# Fitting a helical minibinder to a DUF1877 family protein

How can a small protein cover a surface that is partly greasy and partly polar? Burying hydrocarbon is generally favorable, but a charge or backbone group stripped of water needs a new partner. Our target, a DUF1877 family protein from Actinomycetes, poses this problem across a site made of helices, strands and loops.

The target sequence: MAWDGRQDAAVSIIVEFFVAPDDAAAAGVLDAGPEGVFESVPFGNFVAGTAVIEWESILTGRASADLVALGMPRIVADARDGGLSLVFAFSSALRSELAAADDARLDRVASEWARRDAVDGDAFDPEMARIILDDVAGLARLAEQDDHEVYCRLA

The starting binder, 76 residues long: MKARSLFEWFLTGKEIMAGLEEERREKLWYIVLELYFYMMDNMTDEEIREIIEKIKKLSPDEAYEYIVELDDRIFN

Predicted complex (target, then binder):
């Protein structure tokens, strides 16, 4: 129910992962988004801020709470006049681990991520989790090739 | 059910951030994430929903203070 795409009466969120050379460039997409400017993949209606922490936790073995306490994910830009847009960065560790991950490793991350979010027997779709991770790993590989970073815009 | 409430927790936090001064927004971001993981492991769907309903009736600054106090109570 929570992740099936049906709109609750209250809320939806746009999630855009993208590659950019640095924080200044990434901050530039805050208002209009990265499409047409940087290589990007759009998604919606999941909590990307915690998802990236979970992915790094699964890939590195560090606890999610410890990663957040270290200031992850790092905010790059947020709306100045009370708007809802936000840009945050992947850590270098997350980018590197995703770029290096083979299919078996991505399967394990997707399965563990989906399992962590299925606390009351609510199914987070592990096939959708794998699709998201495939696309984001592709961006991470592209960023590694170009010595760029991976970012996420929430709107 | 709990995944839905955690999603709403995050979105409510983002909405509160939009009404805060810049310095408070960054602090709230990390507290919202920290509490998300605490709630995932330690609270029921109903407990999370009760917190969300309380903070939705508050001004952004009042909600900020409530959330900071909750975080302090849990982790200190």

All structures and outcomes here are computed rather than measured, with each mutation's effect inferred from how the predicted interface scores. Each step starts from the best design so far, the baseline, and is compared with it.

## 1. Y36W

What happens when Y36W enlarges an aromatic ring on the binder's second helix? Predicted binding is sharply reduced. Tyr36 rests against the target's Val47 and Thr50, whereas the variant cannot be placed with confidence. The indole may be too bulky here, and we keep tyrosine.

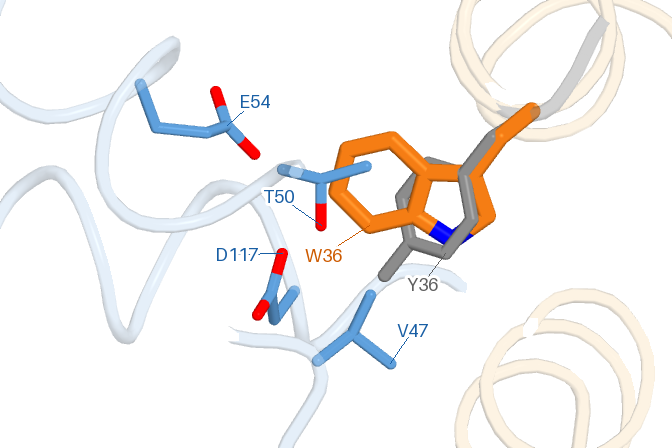
Y36W overlaid on the earlier pose, with the old side chain gray, the new one orange, and target residues Val47, Thr50, Glu54 and Asp117 blue. Here and below, any dashes link polar atoms that lie close in one sampled model; the text goes by what most predictions agree on, which may be fewer bonds.

## 2. A18T/Y30L/L33M

How does A18T/Y30L/L33M, spread over the first two helices, fare? It is far inferior by the score and is dropped. In the baseline, Ala18 touches target Gly82, Leu33 meets target Gly49, Val68 and Pro73, and Tyr30 hydrogen-bonds to the target backbone. A leucine side chain cannot make those bonds, but with three mutations and no reliable pose, we cannot assign blame.

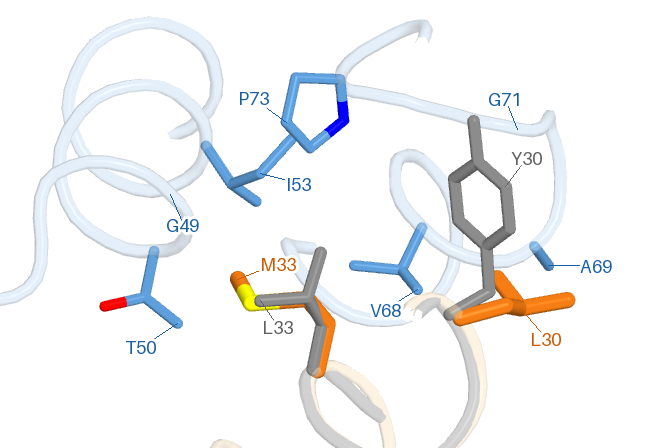
Y30L/L33M overlaid on the earlier pose, near target Gly49, Val68, Gly71 and Pro73.

## 3. F10M

What if F10M trades a ring on the first helix for a flexible chain? Predicted affinity falls steeply. Phe10 lies against target Val47 and Leu154, and with methionine no convincing complex emerges. Both residues are hydrophobic, so the ring's shape or rigidity probably matters. Phe10 stays.

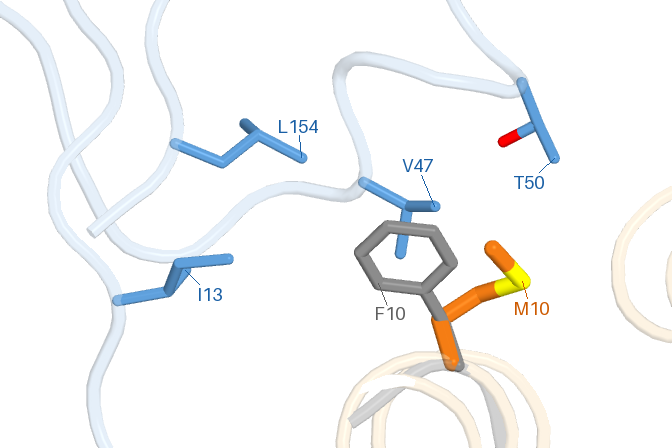
F10M overlaid on the earlier pose, beside target Ile13, Val47, Thr50 and Leu154.

## 4. A18L

What does extra hydrocarbon on the first helix do in A18L? Predicted binding is greatly reduced, so alanine remains. Ala18 touches target Gly82, but Leu18 meets target Ser64 in a shifted pose. The binder's Lys2, Phe7 and Phe10 lose contact with target Asp120, Ile13 and Leu154, respectively. Leucine seemingly does not fit the original arrangement.

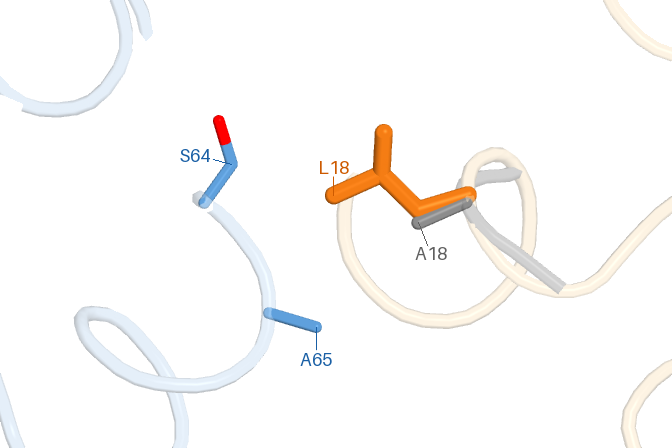
A18L near target Ser64 and Ala65, with the old binder overlaid on the new pose.

## 5. Y30F

And if Y30F removes a single hydroxyl from the second helix? Predicted affinity falls a long way, and we retain tyrosine. Tyr30 leans on target Val68, Gly71 and Met72 and hydrogen-bonds to the backbone of Gly71 and Pro73. The variant has no dependable pose, which suggests that the hydroxyl helps position the binder on this loop.

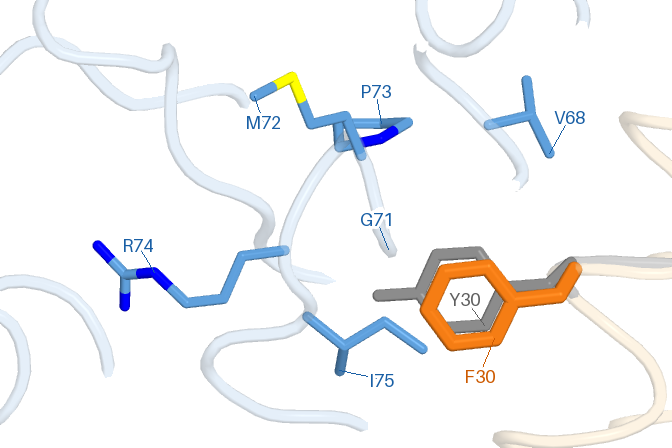
Y30F overlaid on the earlier pose, alongside target Val68, Gly71, Met72 and Pro73.

## 6. K2H

How does the binder respond to K2H, at the start of its first helix? The variant is much inferior by the score. Lys2 lies along target Val119 and Asp120, while histidine leaves the pose uncertain. A long, positive chain may suit this acidic loop better than a short, mostly neutral ring. We keep lysine.

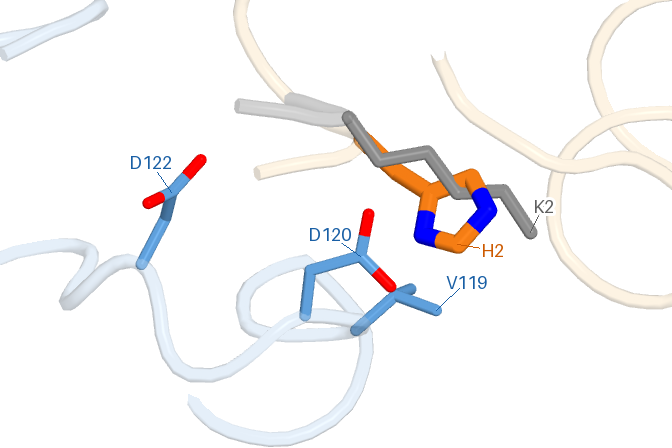
K2H overlaid on the earlier pose, by target Val119, Asp120 and Asp122.

## 7. F7Y

What comes of adding a hydroxyl to the first helix with F7Y? Predicted binding is improved, and this becomes the baseline. Like phenylalanine, Tyr7 nestles against target Ile13, Asn45, Phe46 and Val47, though it gives up Trp3. It adds hydrogen bonds to target Asn45 and the backbone of Val11, a plausible source of the gain. Nearby, target Ile13 exchanges its contact with binder Lys14 for one with Phe10.

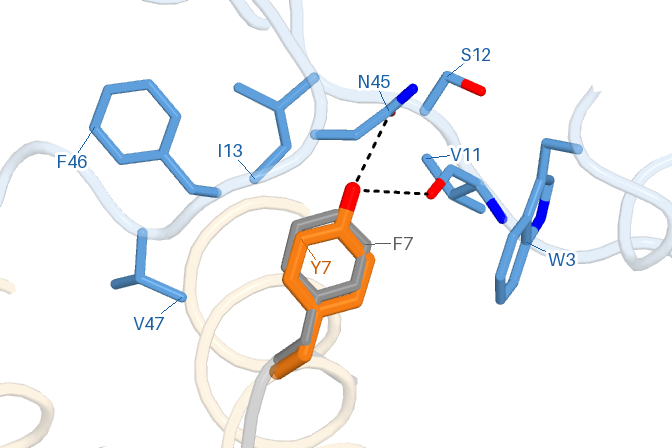
F7Y among target Trp3, Val11, Ile13, Asn45, Phe46 and Val47.

## 8. Y30H

What about a smaller polar ring on the second helix, Y30H? Predicted affinity falls sharply, and Tyr30 stays. His30 still hydrogen-bonds to the target backbone at Gly71 and Pro73, but the pose moves, and tyrosine's current bond to the Ile75 backbone and its packing against Met72 disappear. Taken with Y30F, this suggests that the position needs both reach and a polar tip.

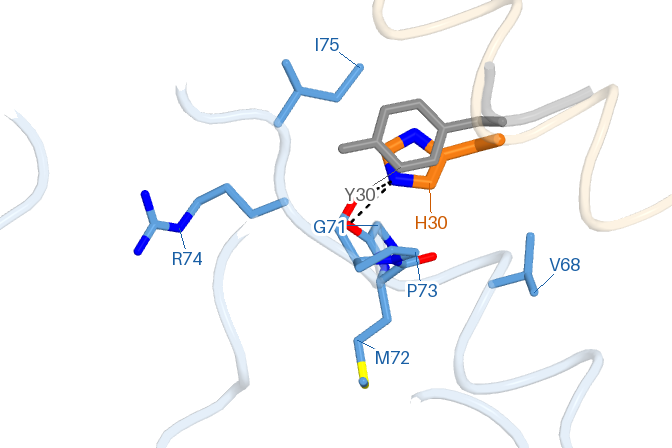
Y30H beside target Gly71, Met72, Pro73 and Ile75.

## 9. M40R

What happens when M40R puts a positive charge on the second helix? Predicted affinity rises, and we carry the mutation forward. Met40 only grazes target Glu54, Arg116 and Asp117. Arg40 forms salt bridges with both acids and lies against Arg116, so charge pairing probably turns a marginal contact into a useful one.

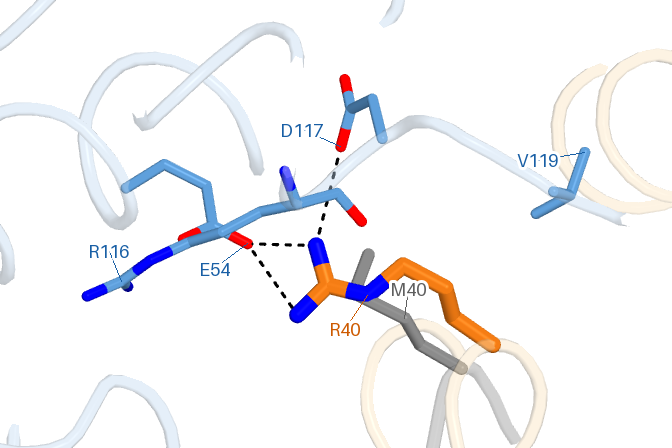
M40R with target Glu54, Arg116, Asp117 and Val119.

## 10. R4I/E22H/F37E

How does redistributing charge through R4I/E22H/F37E play out? Predicted binding is severely reduced, and the baseline stands. Beforehand, Arg4 on the first helix touches target Gln7. On the second, Glu22 pairs with target Arg80, and Phe37 covers target Thr50, Ile53, Glu54, Ser64 and Val68. A carboxylate near Glu54 could be repelled, but the variant has no trustworthy pose and no mutation is isolated.

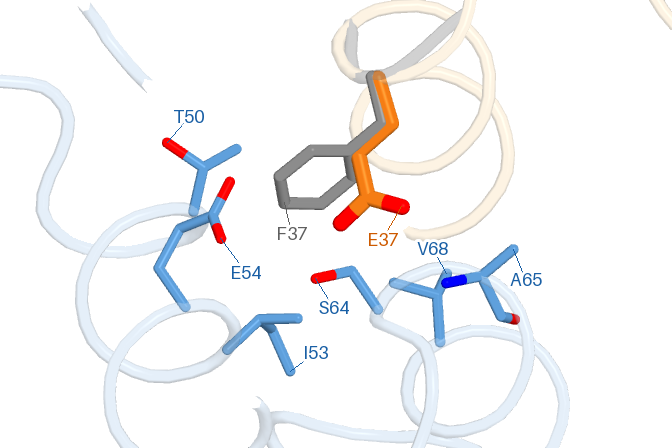
F37E overlaid on the earlier pose, facing target Thr50, Ile53, Glu54, Ser64 and Val68.

## 11. R40A

What if R40A trims the new arginine to a methyl group? By the score, the result is far inferior, so Arg40 remains. Alanine cannot form salt bridges with target Glu54 and Asp117, and the binder's placement becomes uncertain. This supports the inference that length and positive charge count here.

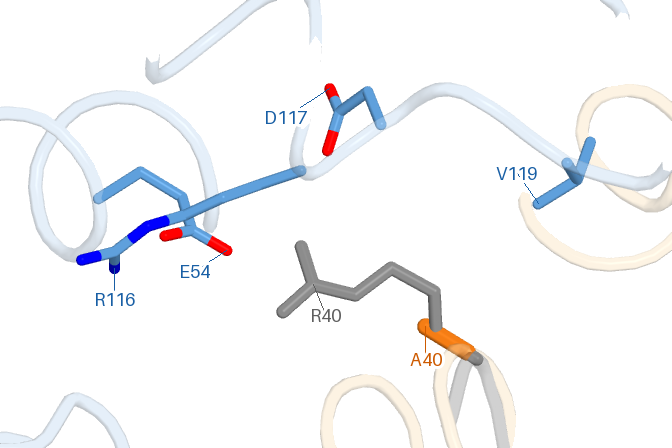
R40A overlaid on the earlier pose, near target Glu54, Arg116 and Asp117.

## 12. W29Y

What follows when W29Y exchanges aromatics on the second helix? There is a large fall in predicted affinity, and we keep tryptophan. Tyr29 preserves packing with target Pro73, Ile75 and Leu86, but loses Gly49, Phe88, Leu154 and the hydrogen bond to the Pro73 backbone. Binder Tyr7, Leu11 and Tyr36 also lose contacts, although Tyr30 gains packing on target Ile75. The indole appears to supply both breadth and a well-placed donor.

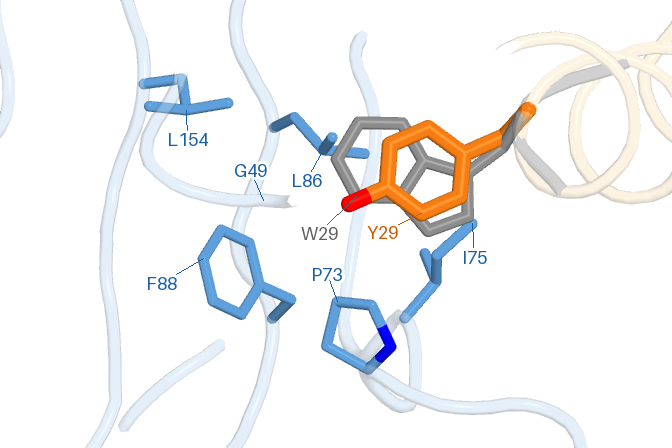
W29Y among target Gly49, Pro73, Ile75, Leu86, Phe88 and Leu154.

## 13. R4W/L11Y/F37H

How do the three new rings of R4W/L11Y/F37H fare? Predicted binding is heavily reduced, and none is adopted. In the baseline, Arg4 meets target Gln7, Leu11 meets target Val11 and Ile13, and Phe37 covers the helical surface around target Ile53. Crowding or added polarity might be responsible, but without a credible pose the contacts cannot tell us.

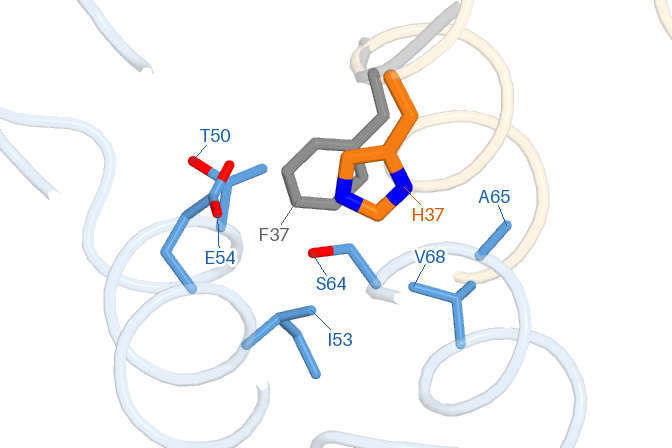
F37H overlaid on the earlier pose, by target Thr50, Ile53, Glu54, Ser64 and Val68.

## 14. A18S

What does a small polar residue do on the first helix in A18S? Predicted binding is essentially unchanged, so Ala18 stays. Ser18 keeps the contact with target Gly82 and adds a hydrogen bond between their backbones, to no evident benefit. Set beside A18L, this suggests that small size is what matters.

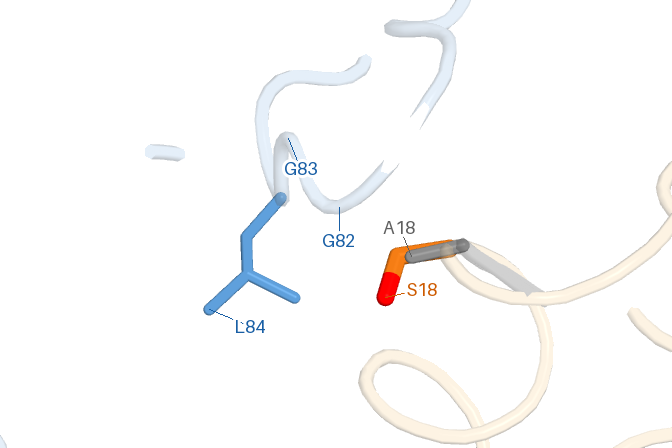
A18S next to target Gly82, Gly83 and Leu84.

## 15. L11V/K14L/E22K

What happens when L11V/K14L/E22K alters both size and charge? The variant is superior by the score and becomes the baseline. On the first helix, binder Val11 keeps leucine's contacts with target Val11 and Ile13. Leu14 gives up lysine's hydrogen bond to the target's Leu84 backbone and merely brushes Ile13, Leu84, Leu86 and Leu154. On the second helix, Lys22 loses glutamate's salt bridge to target Arg80 and finds no lasting partner.

Elsewhere, binder Arg25 and Arg40 gain packing against target Asp78 and Val119, respectively. Leu14 may suit its nonpolar surroundings better than lysine, but the contacts do not clearly explain the gain, and the credit belongs to the whole set.

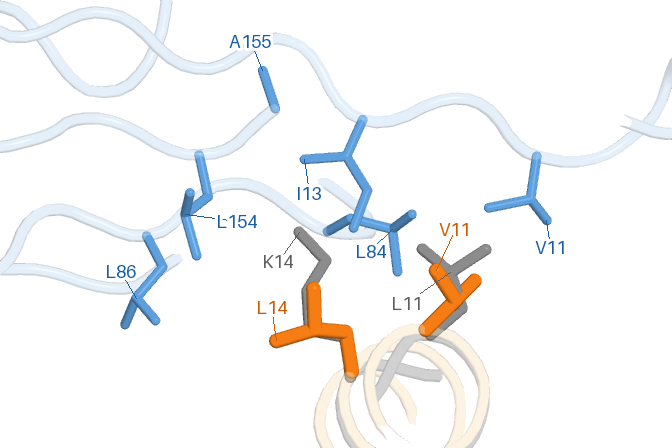
L11V/K14L with target Val11, Ile13, Leu84, Leu86 and Leu154.

## 16. S59T

What about S59T, which adds a methyl group in a binder loop? Predicted affinity holds about level, and serine is retained. Neither residue makes sustained contact with the target, which probably explains the indifference.

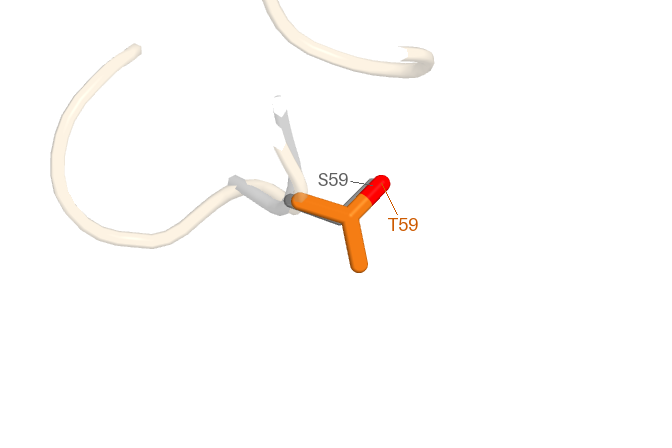
S59T, with no target residue close enough to be drawn.

## 17. F37I

And if F37I replaces a ring on the second helix with a branched chain? Predicted binding is about the same, leaving the baseline in place. Of phenylalanine's target partners, Thr50, Ile53, Glu54, Ser64 and Val68, isoleucine keeps only Ser64, while binder Leu33 picks up Thr50. That adjustment may compensate, or the ring may contribute less than its many contacts imply.

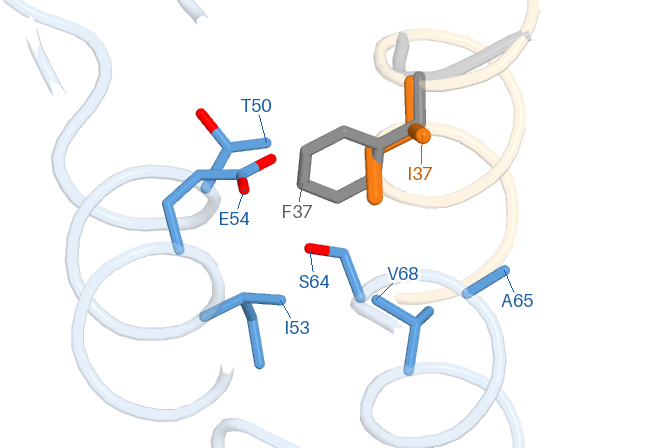
F37I beside target Thr50, Ile53, Glu54, Ser64 and Val68.

## What this target wants

The best design comes from step 15 and carries F7Y/L11V/K14L/E22K/M40R. Its predicted binding is greatly improved over the start, and its interface is modelled with confidence.

Its sequence: MKARSLYEWFVTGLEIMAGLEKERREKLWYIVLELYFYMRDNMTDEEIREIIEKIKKLSPDEAYEYIVELDDRIFN

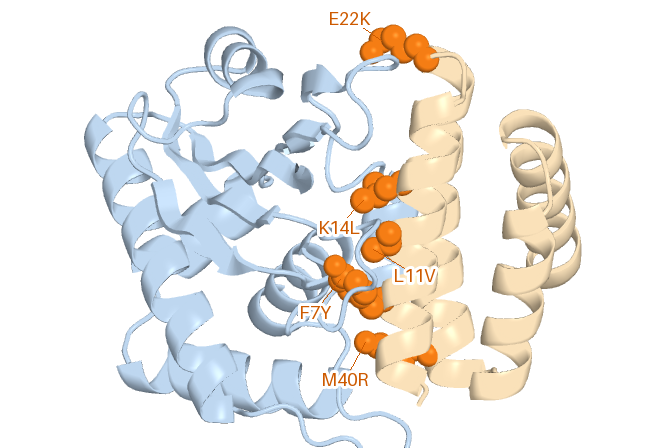
The final complex, with the target pale blue, the binder pale orange, and side chains that differ from the start as orange spheres.

The predictions favor aromatic residues that combine packing with hydrogen bonding. Binder Tyr7 bonds to target Asn45, Trp29 covers target Ile75, Leu86 and Phe88 while bonding to the Pro73 backbone, and Tyr30 reaches the target backbone at Gly71 and Pro73. The binder's Phe10, Val11, Leu33 and Tyr36 extend the nonpolar face, and position 37 accepts phenylalanine or isoleucine.

Around that face, they favor complementary charges. The best supported is binder Arg40, between target Glu54 and Asp117. Binder Lys2 lies by target Asp120, while Arg25 and Glu21 form salt bridges, untested by mutation, with target Asp78 and Arg80, respectively.

In the binder, the predictions argue against shrinking Trp29, enlarging Tyr36, trading Phe10 for methionine or Lys2 for histidine, and cutting back Arg40. They favor keeping position 18 small and preserving both the length and the hydroxyl of Tyr30.